# Reworking a Nanobody Against an Alistipes MBL Fold Metallo-hydrolase

The target is an MBL fold metallo-hydrolase from Alistipes, and the sequence used may be one domain of it.

Target sequence: MKLHVISSSSAGNCYVLESEASALVIECGASPETMFARTGIDARKFVGAVVTHEHGDHAAHIGKYADRAIDVYASRGTLAACHIDKAYRAHALRPMQSVTVGDFVVRAFDVKHDAAEPFGYIIEHEECGKVLFATDTHFIRYNFKSLRLNHILIEANYSQEELDDNIARGAMNPAQAARVRTSHLSIDAACDMVKANETAELSTVVLLHLSNANSLADAFAAQMRKTARFARVFVADKGLIVELNKSEI

Starting nanobody, the first reference, with residues in both chains numbered sequentially: QVQLQESGGGLVQPGGSLRLSCAASGLTDDVYLMGWFRQAPGKEREFVAMIFLSSGTADYADSVKGRFTISRDNGKNTVYLQMDSLKPEDTAVYYCAANNGLAFVPIDTPEGYSWGQGTQVTVSS

Backbone model:
């Protein structure tokens, strides 16, 4: 299983899980044309796309994926906010619902974010095991330790230190900082979540959606490496490809 | 074994304030989340507030947002619940909670926690 990072920023988010037989899109923040060009994956391999919420950096191209015969999966609230809820290729999920998407099993869970009905996902495939995908939330309200996750793809948008420094130098006012803290995971909160859910099966952590203004990629990766006992740590960057295996042993 | 000792409950008039404390002992590396639930007579135990011990990130039930504040001390052994603008509807037994490593349950439900004995908060009309 390969994870392809198309983009992971406020300008757009798009990822692809590629198996031998199939591919699943995560987030529609990049166009299908950009995604095909960067991955080189045969369009016939794509079995679907999952979308967390309607914000443009996650969902701007959702309709284009459907037009390319890639079925889209999200909450009913997200599909309605994107004006695609009645499309033949749009599939509404409920919280805690599992669906089969080709050879993937996708389970939605609710998160807290300033959106109509935002989700995170547990994605399972024979090649990689269990993948948690969570972004654009200040707080993950579930414990996943019994699932024995193999890979965690999690937002690490800011650090409190960088946020405070930007306030002190006048680059950000307290109201802007409060919105960041209520809408996104800090690196500290991401580390807490990984530590809380870590088992010997966890082999990969990928940090997502780093803020250009309020993050330091190398420092965040180093902090997560101190937390994650068994896992390799990556920062999602344009063009990154990561092998996702069930277990190192 | 995590042991939780609550204090600060009592009787208060509507619009008043109380501060609950929860002292924890026997914290292990597996304990990362502490908070408060409450139970009114004839009702189920409901979520009030939760805090990550390392980051200080907090979350609240909608019914208490803007009125209640959860915090922790520097040692991360004690969690506080500052309750302002108290209403008769806030009358309940308040329980301190710490995660106990149970799996795949919502953190805003009663499953997956070790509990204190509870402290009574009564808001008299």
């Amino acid at each position: 299983m390969k994870l392809h990072v198309i983009s992971s920023s406020s300008a757009g988010n798009c990822y692809v899980l590629e198996s031998e037989a199939s591919a699943l899109v995560i987030e529609c923040g990049a166009s299908p044309e950009t995604m095909f060009a960067r991955t080189g994956i045969d369009a016939r391999k794509f079995v679907g796309a999952v979308v967390t919420h309607e914000h443009g950096d996650h969902a701007a191209h959702i309709g284009k994926y459907a037009d390319r015969a890639i079925d889209v999966y999200a909450s009913r609230g997200t599909l309605a906010a994107c004006h695609i809820d009645k499309a033949y290729r749009a599939h509404a999920l409920r919280p805690m619902q599992s669906v089969t998407v080709g050879d993937f099993v996708v389970r939605a869970f609710d998160v807290k974010h300033d959106a109509a009905e935002p989700f995170g996902y547990i994605i399972e495939h024979e090649e990689c095991g269990k993948v948690l995908f969570a972004t654009d939330t200040h707080f993950i309200r579930y414990n996943f330790k019994s699932l024995r996750l193999n890979h965690i793809l999690i937002e690490a948008n800011y650090s409190q230190e960088e946020l405070d420094d930007n306030i002190a130098r006048g680059a950000m006012n307290p109201a802007q900082a409060a919105r960041v803290r209520t809408s996104h995971l800090s690196i500290d909160a991401a580390c807490d979540m990984v530590k809380a859910n870590e088992t010997a099966e966890l082999s990969t952590v990928v940090l997502l959606h780093l803020s250009n203004a309020n993050s330091l990629a190398d420092a965040f990766a180093a902090q997560m490496r101190k937390t994650a006992r068994f896992a390799r740590v990556f920062v999602a960057d344009k063009g990154l490809i990561v092998e996702l295996n069930k277990s190192e042993i | 074994q995590v042991q939780l000792q609550e204090s600060g409950g009592g009787l208060v008039q509507p619009g008043g304030s109380l501060r609950l404390s929860c002292a924890a002992s026997g914290l292990t590396d597996d304990v990362y989340l502490m908070g408060w639930f409450r139970q009114a007579p004839g009702k189920e135990r409901e979520f009030v507030a939760m805090i990550f011990l390392s980051s200080g990130t907090a979350d609240y039930a909608d019914s208490v947002k803007g009125r209640f504040t959860i915090s922790r001390d520097n040692g991360k052994n004690t969690v506080y619940l500052q309750m302002d603008s108290l209403k008769p509807e806030d009358t309940a037994v308040y329980y301190c909670a710490a995660n106990n490593g149970l799996a795949f349950v919502p953190i805003d439900t009663p499953e997956g926690y070790s509990w204190g004995q509870g402290t009574q908060v009564t808001v008299s009309s």

Nothing here was measured at the bench: the structures and every effect on binding are a model's predictions.

## 1. D59G

The first candidate carried D59G in CDR2. D59 formed a salt bridge with the target's K112 and packed against its F139, a loop residue. Glycine has no side chain to do either job.

The candidate ranked lower than the reference, which stayed in place. The model settled on no dependable pose for G59, so there were no new contacts to read. Losing both the negative charge and the packing is a likely reason.

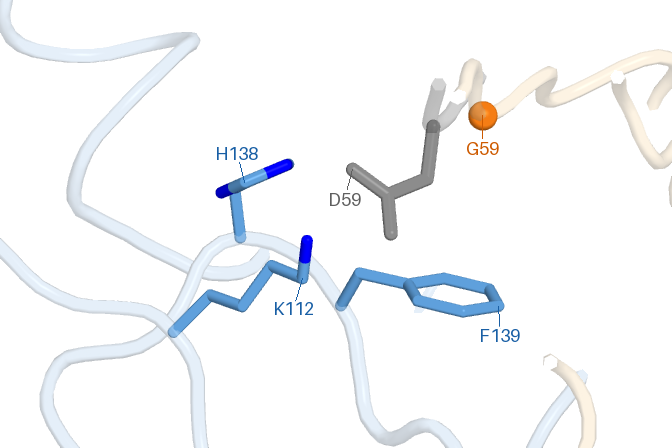
Close-up of D59G, with the old side chain in gray, the new one in orange and the target's K112, H138 and F139 in blue. Each close-up shows one of several predicted models, with close polar atoms joined by dashes; a bond that most other predictions lack is treated as absent in the text.

## 2. F52Y

Next came F52Y, also in CDR2. F52 lay against the target's F139 and D192, the latter on a helix. Tyrosine keeps the aromatic ring and adds a hydroxyl group.

Predicted affinity was far higher, and F52Y was carried into the new reference. Y52 still packed against F139 and D192, reached the target's A189, and hydrogen-bonded through its side chain to the backbone of I140. Elsewhere, the binder's F104 picked up contact with I122. The likely gain is a polar group added without giving up the ring.

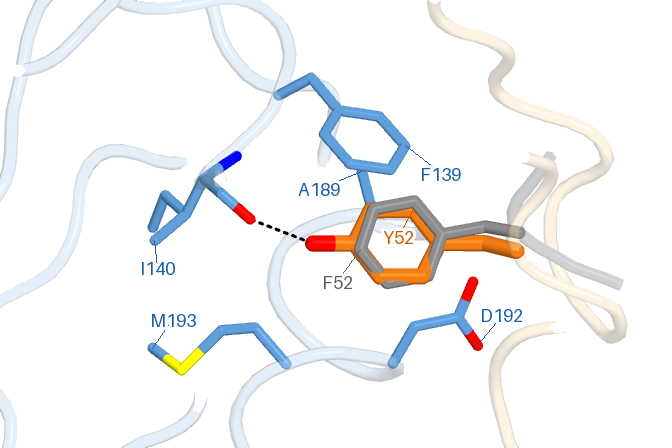
Close-up of F52Y beside the target's F139, I140, A189, D192 and M193.

## 3. Y52V and S54K

This candidate paired two CDR2 substitutions, Y52V and S54K. Y52 held the contacts just described, while S54 only brushed the target's D192. Valine is smaller and has no ring; lysine is long and positively charged.

The pair ranked far lower, and the reference was unchanged. Neither new residue was placed with confidence. Valine cannot replace tyrosine's ring or hydroxyl, which may have mattered, but the two substitutions came together and their effects cannot be separated.

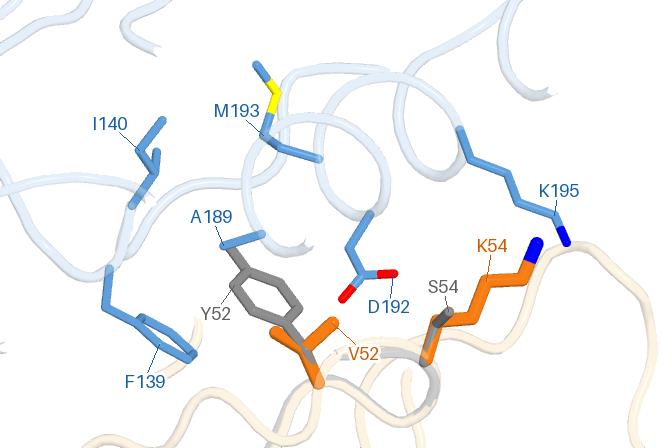
Close-up of Y52V and S54K laid onto the earlier design's pose, near the target's F139, I140, A189, D192, M193 and K195.

## 4. L33V

L33V shortened a hydrophobic side chain in CDR1. L33 packed against the target's F139.

Predicted affinity was far lower, so the reference kept its leucine. V33 had no steady contact with the target. Around it, Y32 packed against the target's N143 and F104 gained a backbone-to-backbone hydrogen bond with that same residue, while F104 lost its contact with Y142. Valine is the smaller side chain, but these modest shifts do not account for so large a drop.

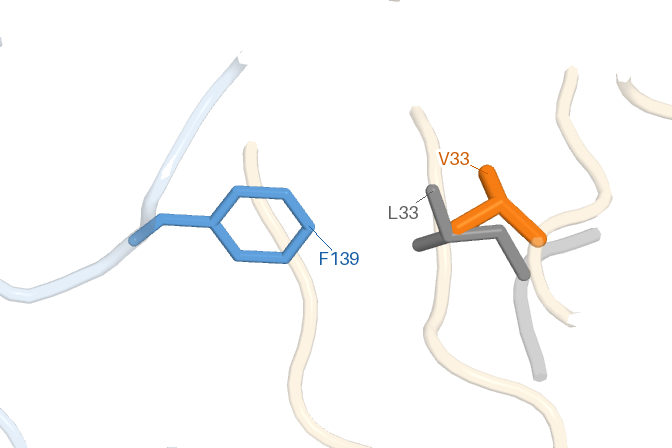
Close-up of L33V near the target's F139.

## 5. F104I

In CDR3, F104I replaced an aromatic side chain with a branched aliphatic one. F104 was in touch with six target residues: M96, R107, I122, Y142, F144 and L147.

The candidate ranked lower and was not adopted. I104 kept only F144 and L147. Away from the substitution, Y52 lost A189, and the backbone hydrogen bond from Y60 to R141 disappeared. Isoleucine is smaller than phenylalanine and has no ring, so it probably covered less of this largely hydrophobic patch.

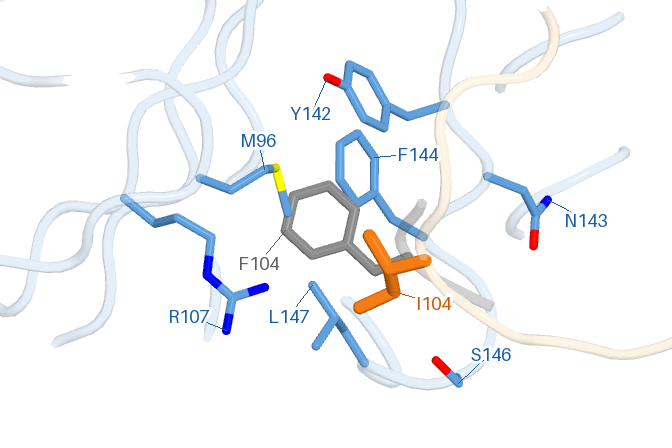
Close-up of F104I among the target's M96, R107, Y142, N143, F144, S146 and L147.

## 6. D108T

D108T, near the end of CDR3, removed a negative charge. D108 formed a salt bridge with the target's R141.

This time the candidate ranked higher, and D108T joined the reference. T108 packed against R141 instead, and T57 gained packing with F139. Yet the salt bridge between D30 and the target's K145 was lost, as were Y52's hydrogen bond to I140 and its contact with A189. With more contacts lost than gained, the interface does not explain the improvement.

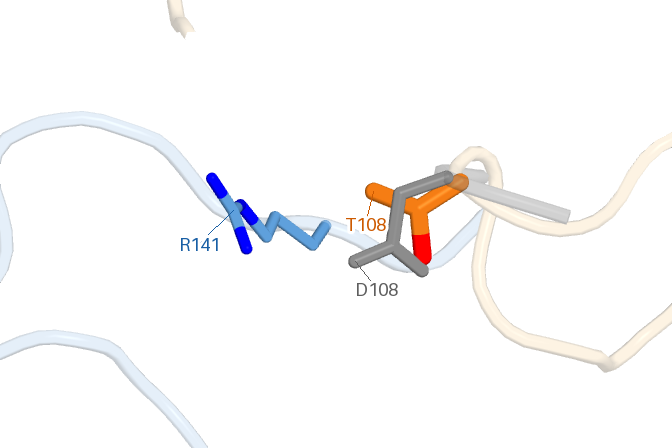
Close-up of D108T beside the target's R141.

## 7. D59V

D59V returned to the position from the first trial. In the current reference, D59 hydrogen-bonded to the target's H138, packed against F139 and formed a salt bridge with R141.

Predicted affinity fell by a wide margin, and aspartate stayed. V59 had no reliable pose. Valine can offer hydrophobic packing but neither charge nor a side-chain hydrogen bond, which plausibly left H138 and R141 without their partner.

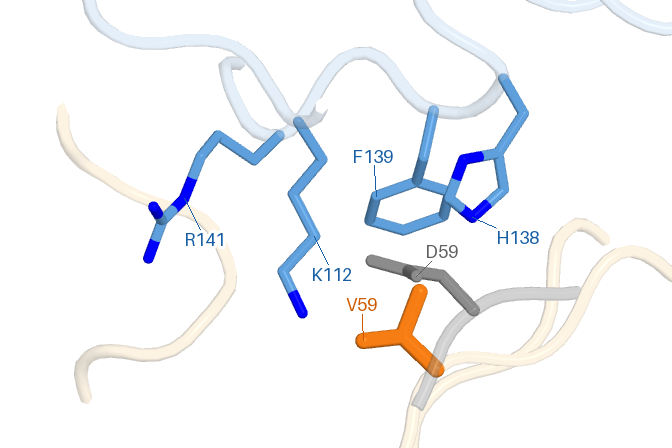
Close-up of D59V near the target's K112, H138, F139 and R141.

## 8. D59N and F104W

Two substitutions arrived together: D59N in CDR2 and F104W in CDR3. D59 had the H138, F139 and R141 contacts above, and F104 still covered its six-residue patch. Asparagine is close to aspartate in size but neutral; tryptophan is aromatic but larger than phenylalanine.

The candidate ranked far lower, leaving the reference as it was. Neither N59 nor W104 could be placed confidently. The missing charge and the extra bulk are both possible causes, and this trial cannot tell them apart.

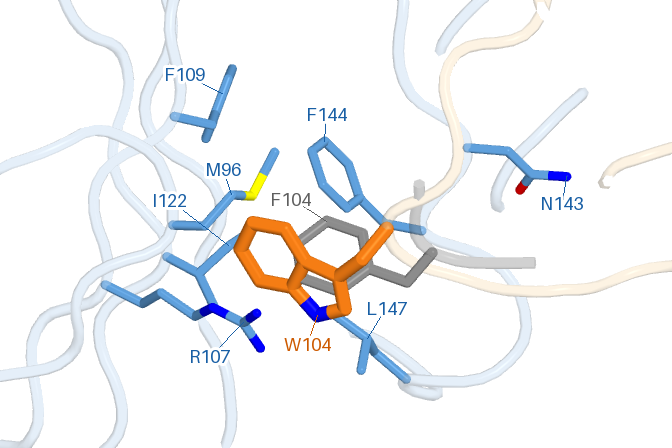
Close-up of F104W near the target's M96, R107, F109, I122, N143, F144 and L147.

## 9. Y52N and S54Y

Here Y52N came with S54Y, both in CDR2. Y52 packed against the target's F139 and D192, and S54 again made only slight contact with D192. The pair removed a ring at one position and introduced one two residues away.

Predicted affinity was far lower, and neither substitution was kept. The model gave no trustworthy pose for either residue. A ring at 54 evidently did not make up for the one missing at 52, though the share of each change is unknown.

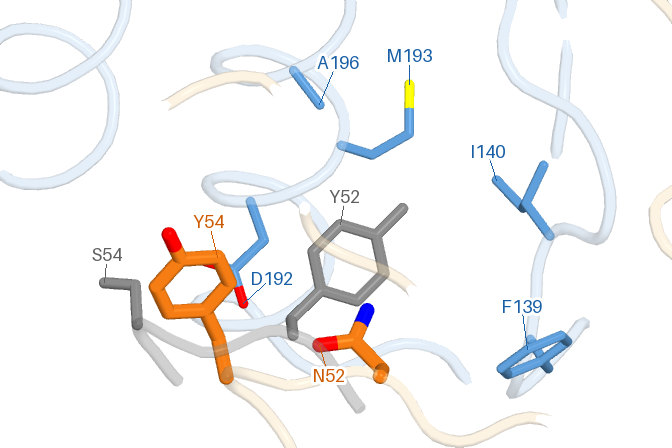
Close-up of Y52N and S54Y near the target's F139, I140, D192, M193 and A196.

## 10. Y32H and I107L

This candidate combined Y32H in CDR1 with I107L in CDR3. Y32 hydrogen-bonded to the target's N143 and packed against A196. I107 packed against F139, R141 and Y142 and shared a backbone-to-backbone hydrogen bond with R141.

It ranked higher, and both substitutions were carried forward. H32 lay against K195 and A196. L107 kept the backbone bond and packed against R141, Y142 and N143. D30 regained its salt bridge with K145 and M50 reached R141, while L102 lost N143. Leucine's different branching may have suited the loop, but the credit cannot be divided between the two.

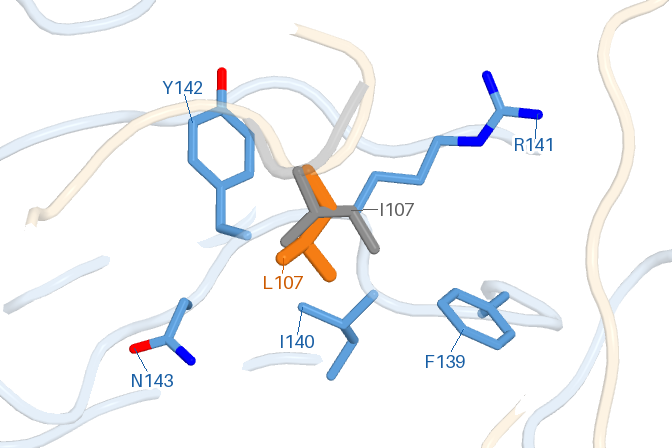
Close-up of I107L beside the target's F139, I140, R141, Y142 and N143.

## 11. P106T

P106T changed the residue next door in CDR3. P106 packed against the ring of the target's Y142.

The candidate ranked lower, so proline remained. T106 made only glancing contact with R141 and Y142. F104 gained N143 but lost M96, V105 formed a backbone-to-backbone hydrogen bond with N143, and both D30's salt bridge with K145 and M50's contact with R141 vanished. Threonine is more polar than proline, which probably made it a poorer partner for an aromatic ring.

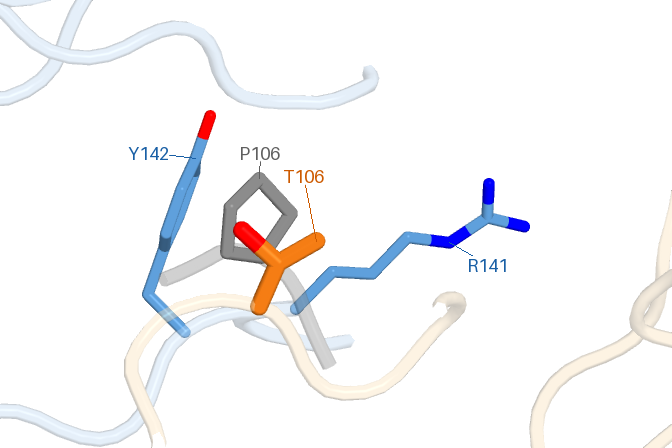
Close-up of P106T near the target's R141 and Y142.

## 12. S55G and F104S

S55G in CDR2 was joined by F104S in CDR3. S55 hydrogen-bonded to the target's D192. F104 held its six-residue patch and also made a backbone hydrogen bond to S146.

Predicted affinity was about the same, and the reference stood. G55 still reached D192, now through its backbone, but S104 did little more than graze N143. Y52 gained A196, S54 gained K195, and T57 added a backbone hydrogen bond to D192. Those gains may have offset the lost packing, but the contacts alone do not settle why so small a residue at 104 cost so little.

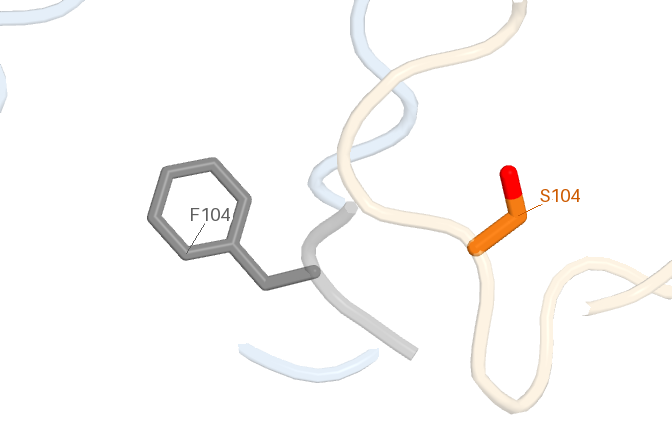
Close-up of F104S, with the old binder laid onto the new pose and no target residue close enough to be drawn.

## 13. L33I

L33I swapped one hydrophobic residue for another of equal size. In this reference L33 made only faint contact with the target's F139.

The ranking was essentially unchanged, and leucine was retained. I33 had no steady contact with the target. There was little contact to lose, which fits the neutral result.

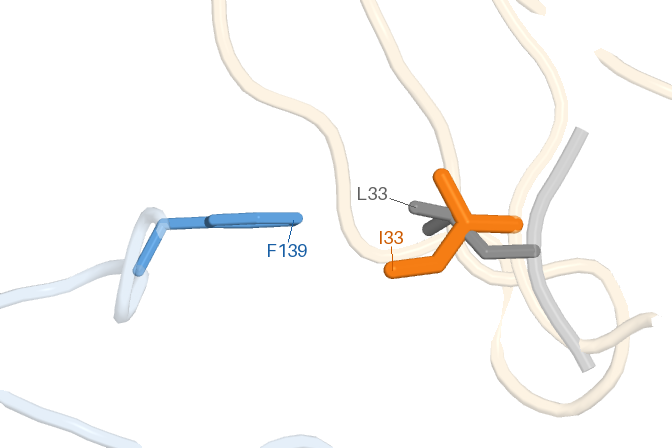
Close-up of L33I near the target's F139.

## 14. Y52N

Y52N now appeared by itself. Y52 packed against the target's F139 and D192.

The candidate ranked far lower and was set aside. N52 kept D192 but not F139. Y60 gained a backbone hydrogen bond to K112, whereas H32 lost K195 and M50 lost R141. Asparagine is small and polar, with no ring to set against F139, which is a likely reason for the drop.

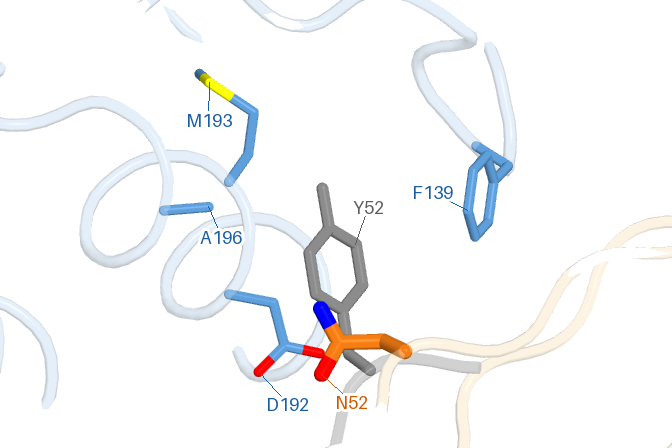
Close-up of Y52N near the target's F139, D192, M193 and A196.

## 15. A103Y

A103Y put a large aromatic residue into CDR3 where a small one had been. A103 made slight contact with the target's N143 and S146.

Predicted affinity barely moved, and alanine stayed. Y103 made the same slight contacts, so the added ring seems to have found nothing new to hold.

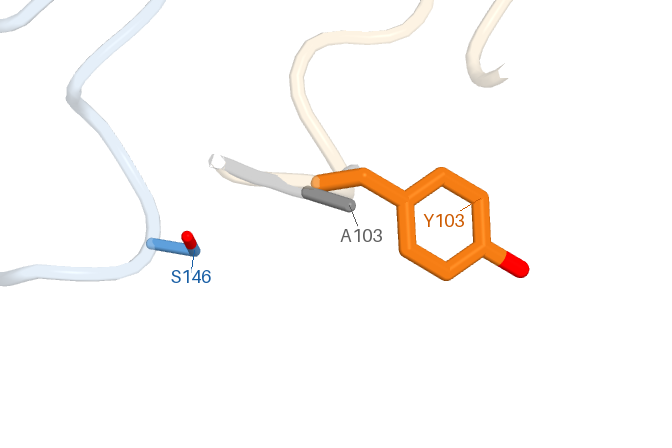
Close-up of A103Y near the target's S146.

## 16. L102S

L102S replaced a hydrophobic CDR3 residue with a small polar one. L102 did no more than skim the target's S146.

The candidate ranked higher, and L102S entered the reference. The backbone of S102 now hydrogen-bonded to S146, G101 made a backbone hydrogen bond to N143, and V105 paired with N143 backbone to backbone. D30's salt bridge with K145 was lost again. Leucine had little to pack against, so a small polar residue probably gave up little while the loop gained hydrogen bonds.

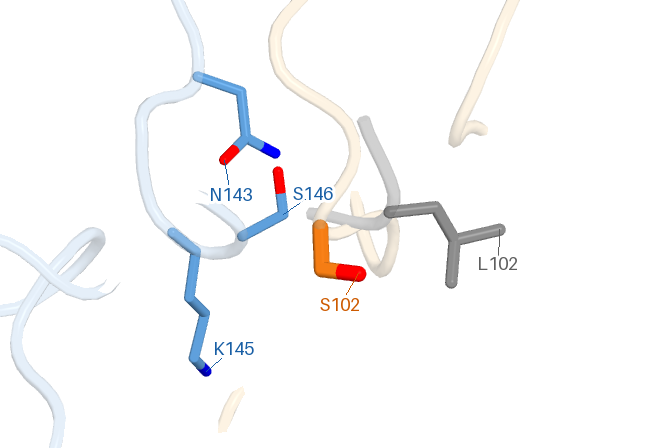
Close-up of L102S beside the target's N143, K145 and S146.

## 17. Y52N

Y52N was tried once more, now in the reference containing S102. Y52 still packed against the target's F139 and D192.

Again the candidate ranked far lower, and tyrosine was kept. N52 touched D192 but not F139. M50 lost R141, S55 lost D188 and T57 lost A189. The missing aromatic ring is again the likeliest cause.

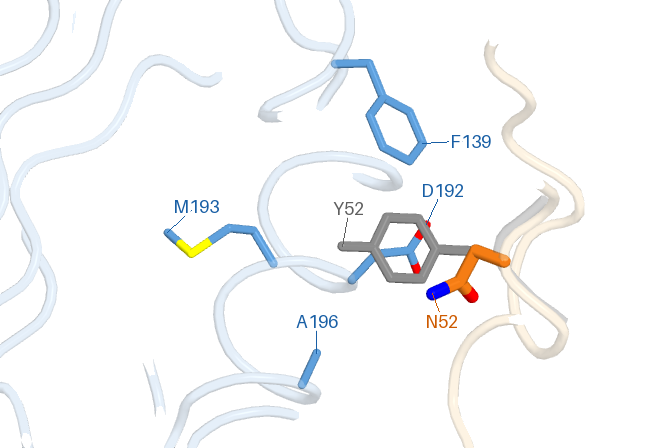
Close-up of Y52N near the target's F139, D192, M193 and A196.

## The final design

The best design overall was the reference from the sixteenth trial, carrying Y32H, F52Y, L102S, I107L and D108T. It ranked far higher than the starting nanobody, with a confidently predicted interface.

Final nanobody: QVQLQESGGGLVQPGGSLRLSCAASGLTDDVHLMGWFRQAPGKEREFVAMIYLSSGTADYADSVKGRFTISRDNGKNTVYLQMDSLKPEDTAVYYCAANNGSAFVPLTTPEGYSWGQGTQVTVSS

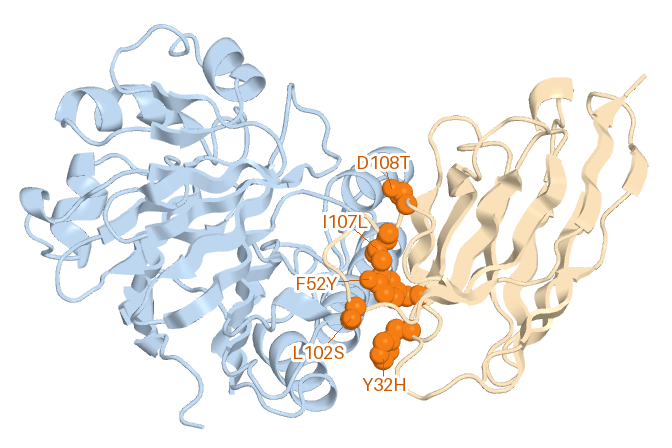
The whole final complex, with the target in pale blue, the binder in pale orange and the side chains that differ from the start as orange spheres.

## What this target wants from a binder

The predictions favor a CDR2 built around two side chains. Position 52 wants an aromatic ring against the target's F139, and tyrosine ranked well above phenylalanine. Asparagine there was costly both times it was tested alone. Position 59 wants aspartate, whose charge can meet K112 or R141: glycine and valine each ranked lower, as did asparagine, though it was tested only alongside F104W.

In CDR3, proline at 106 is favored against Y142, and serine at 102 over leucine, in a loop held largely by backbone hydrogen bonds. Threonine is favored over aspartate at 108, for reasons the contacts leave open. Phenylalanine at 104 outranked isoleucine over the patch around M96, F144 and L147, but serine there, paired with S55G, came out about even, so that preference is less certain. Leucine at 107 and histidine at 32 are supported only as a pair.

At 33, leucine and isoleucine ranked alike while valine fell far behind. Position 103 seems indifferent to size, so bulk there is unlikely to help.

The predictions advise against removing the ring at 52 or the charge at 59. They also caution against judging a design by one salt bridge: the one between D30 and K145 was lost in two of the candidates that ranked higher.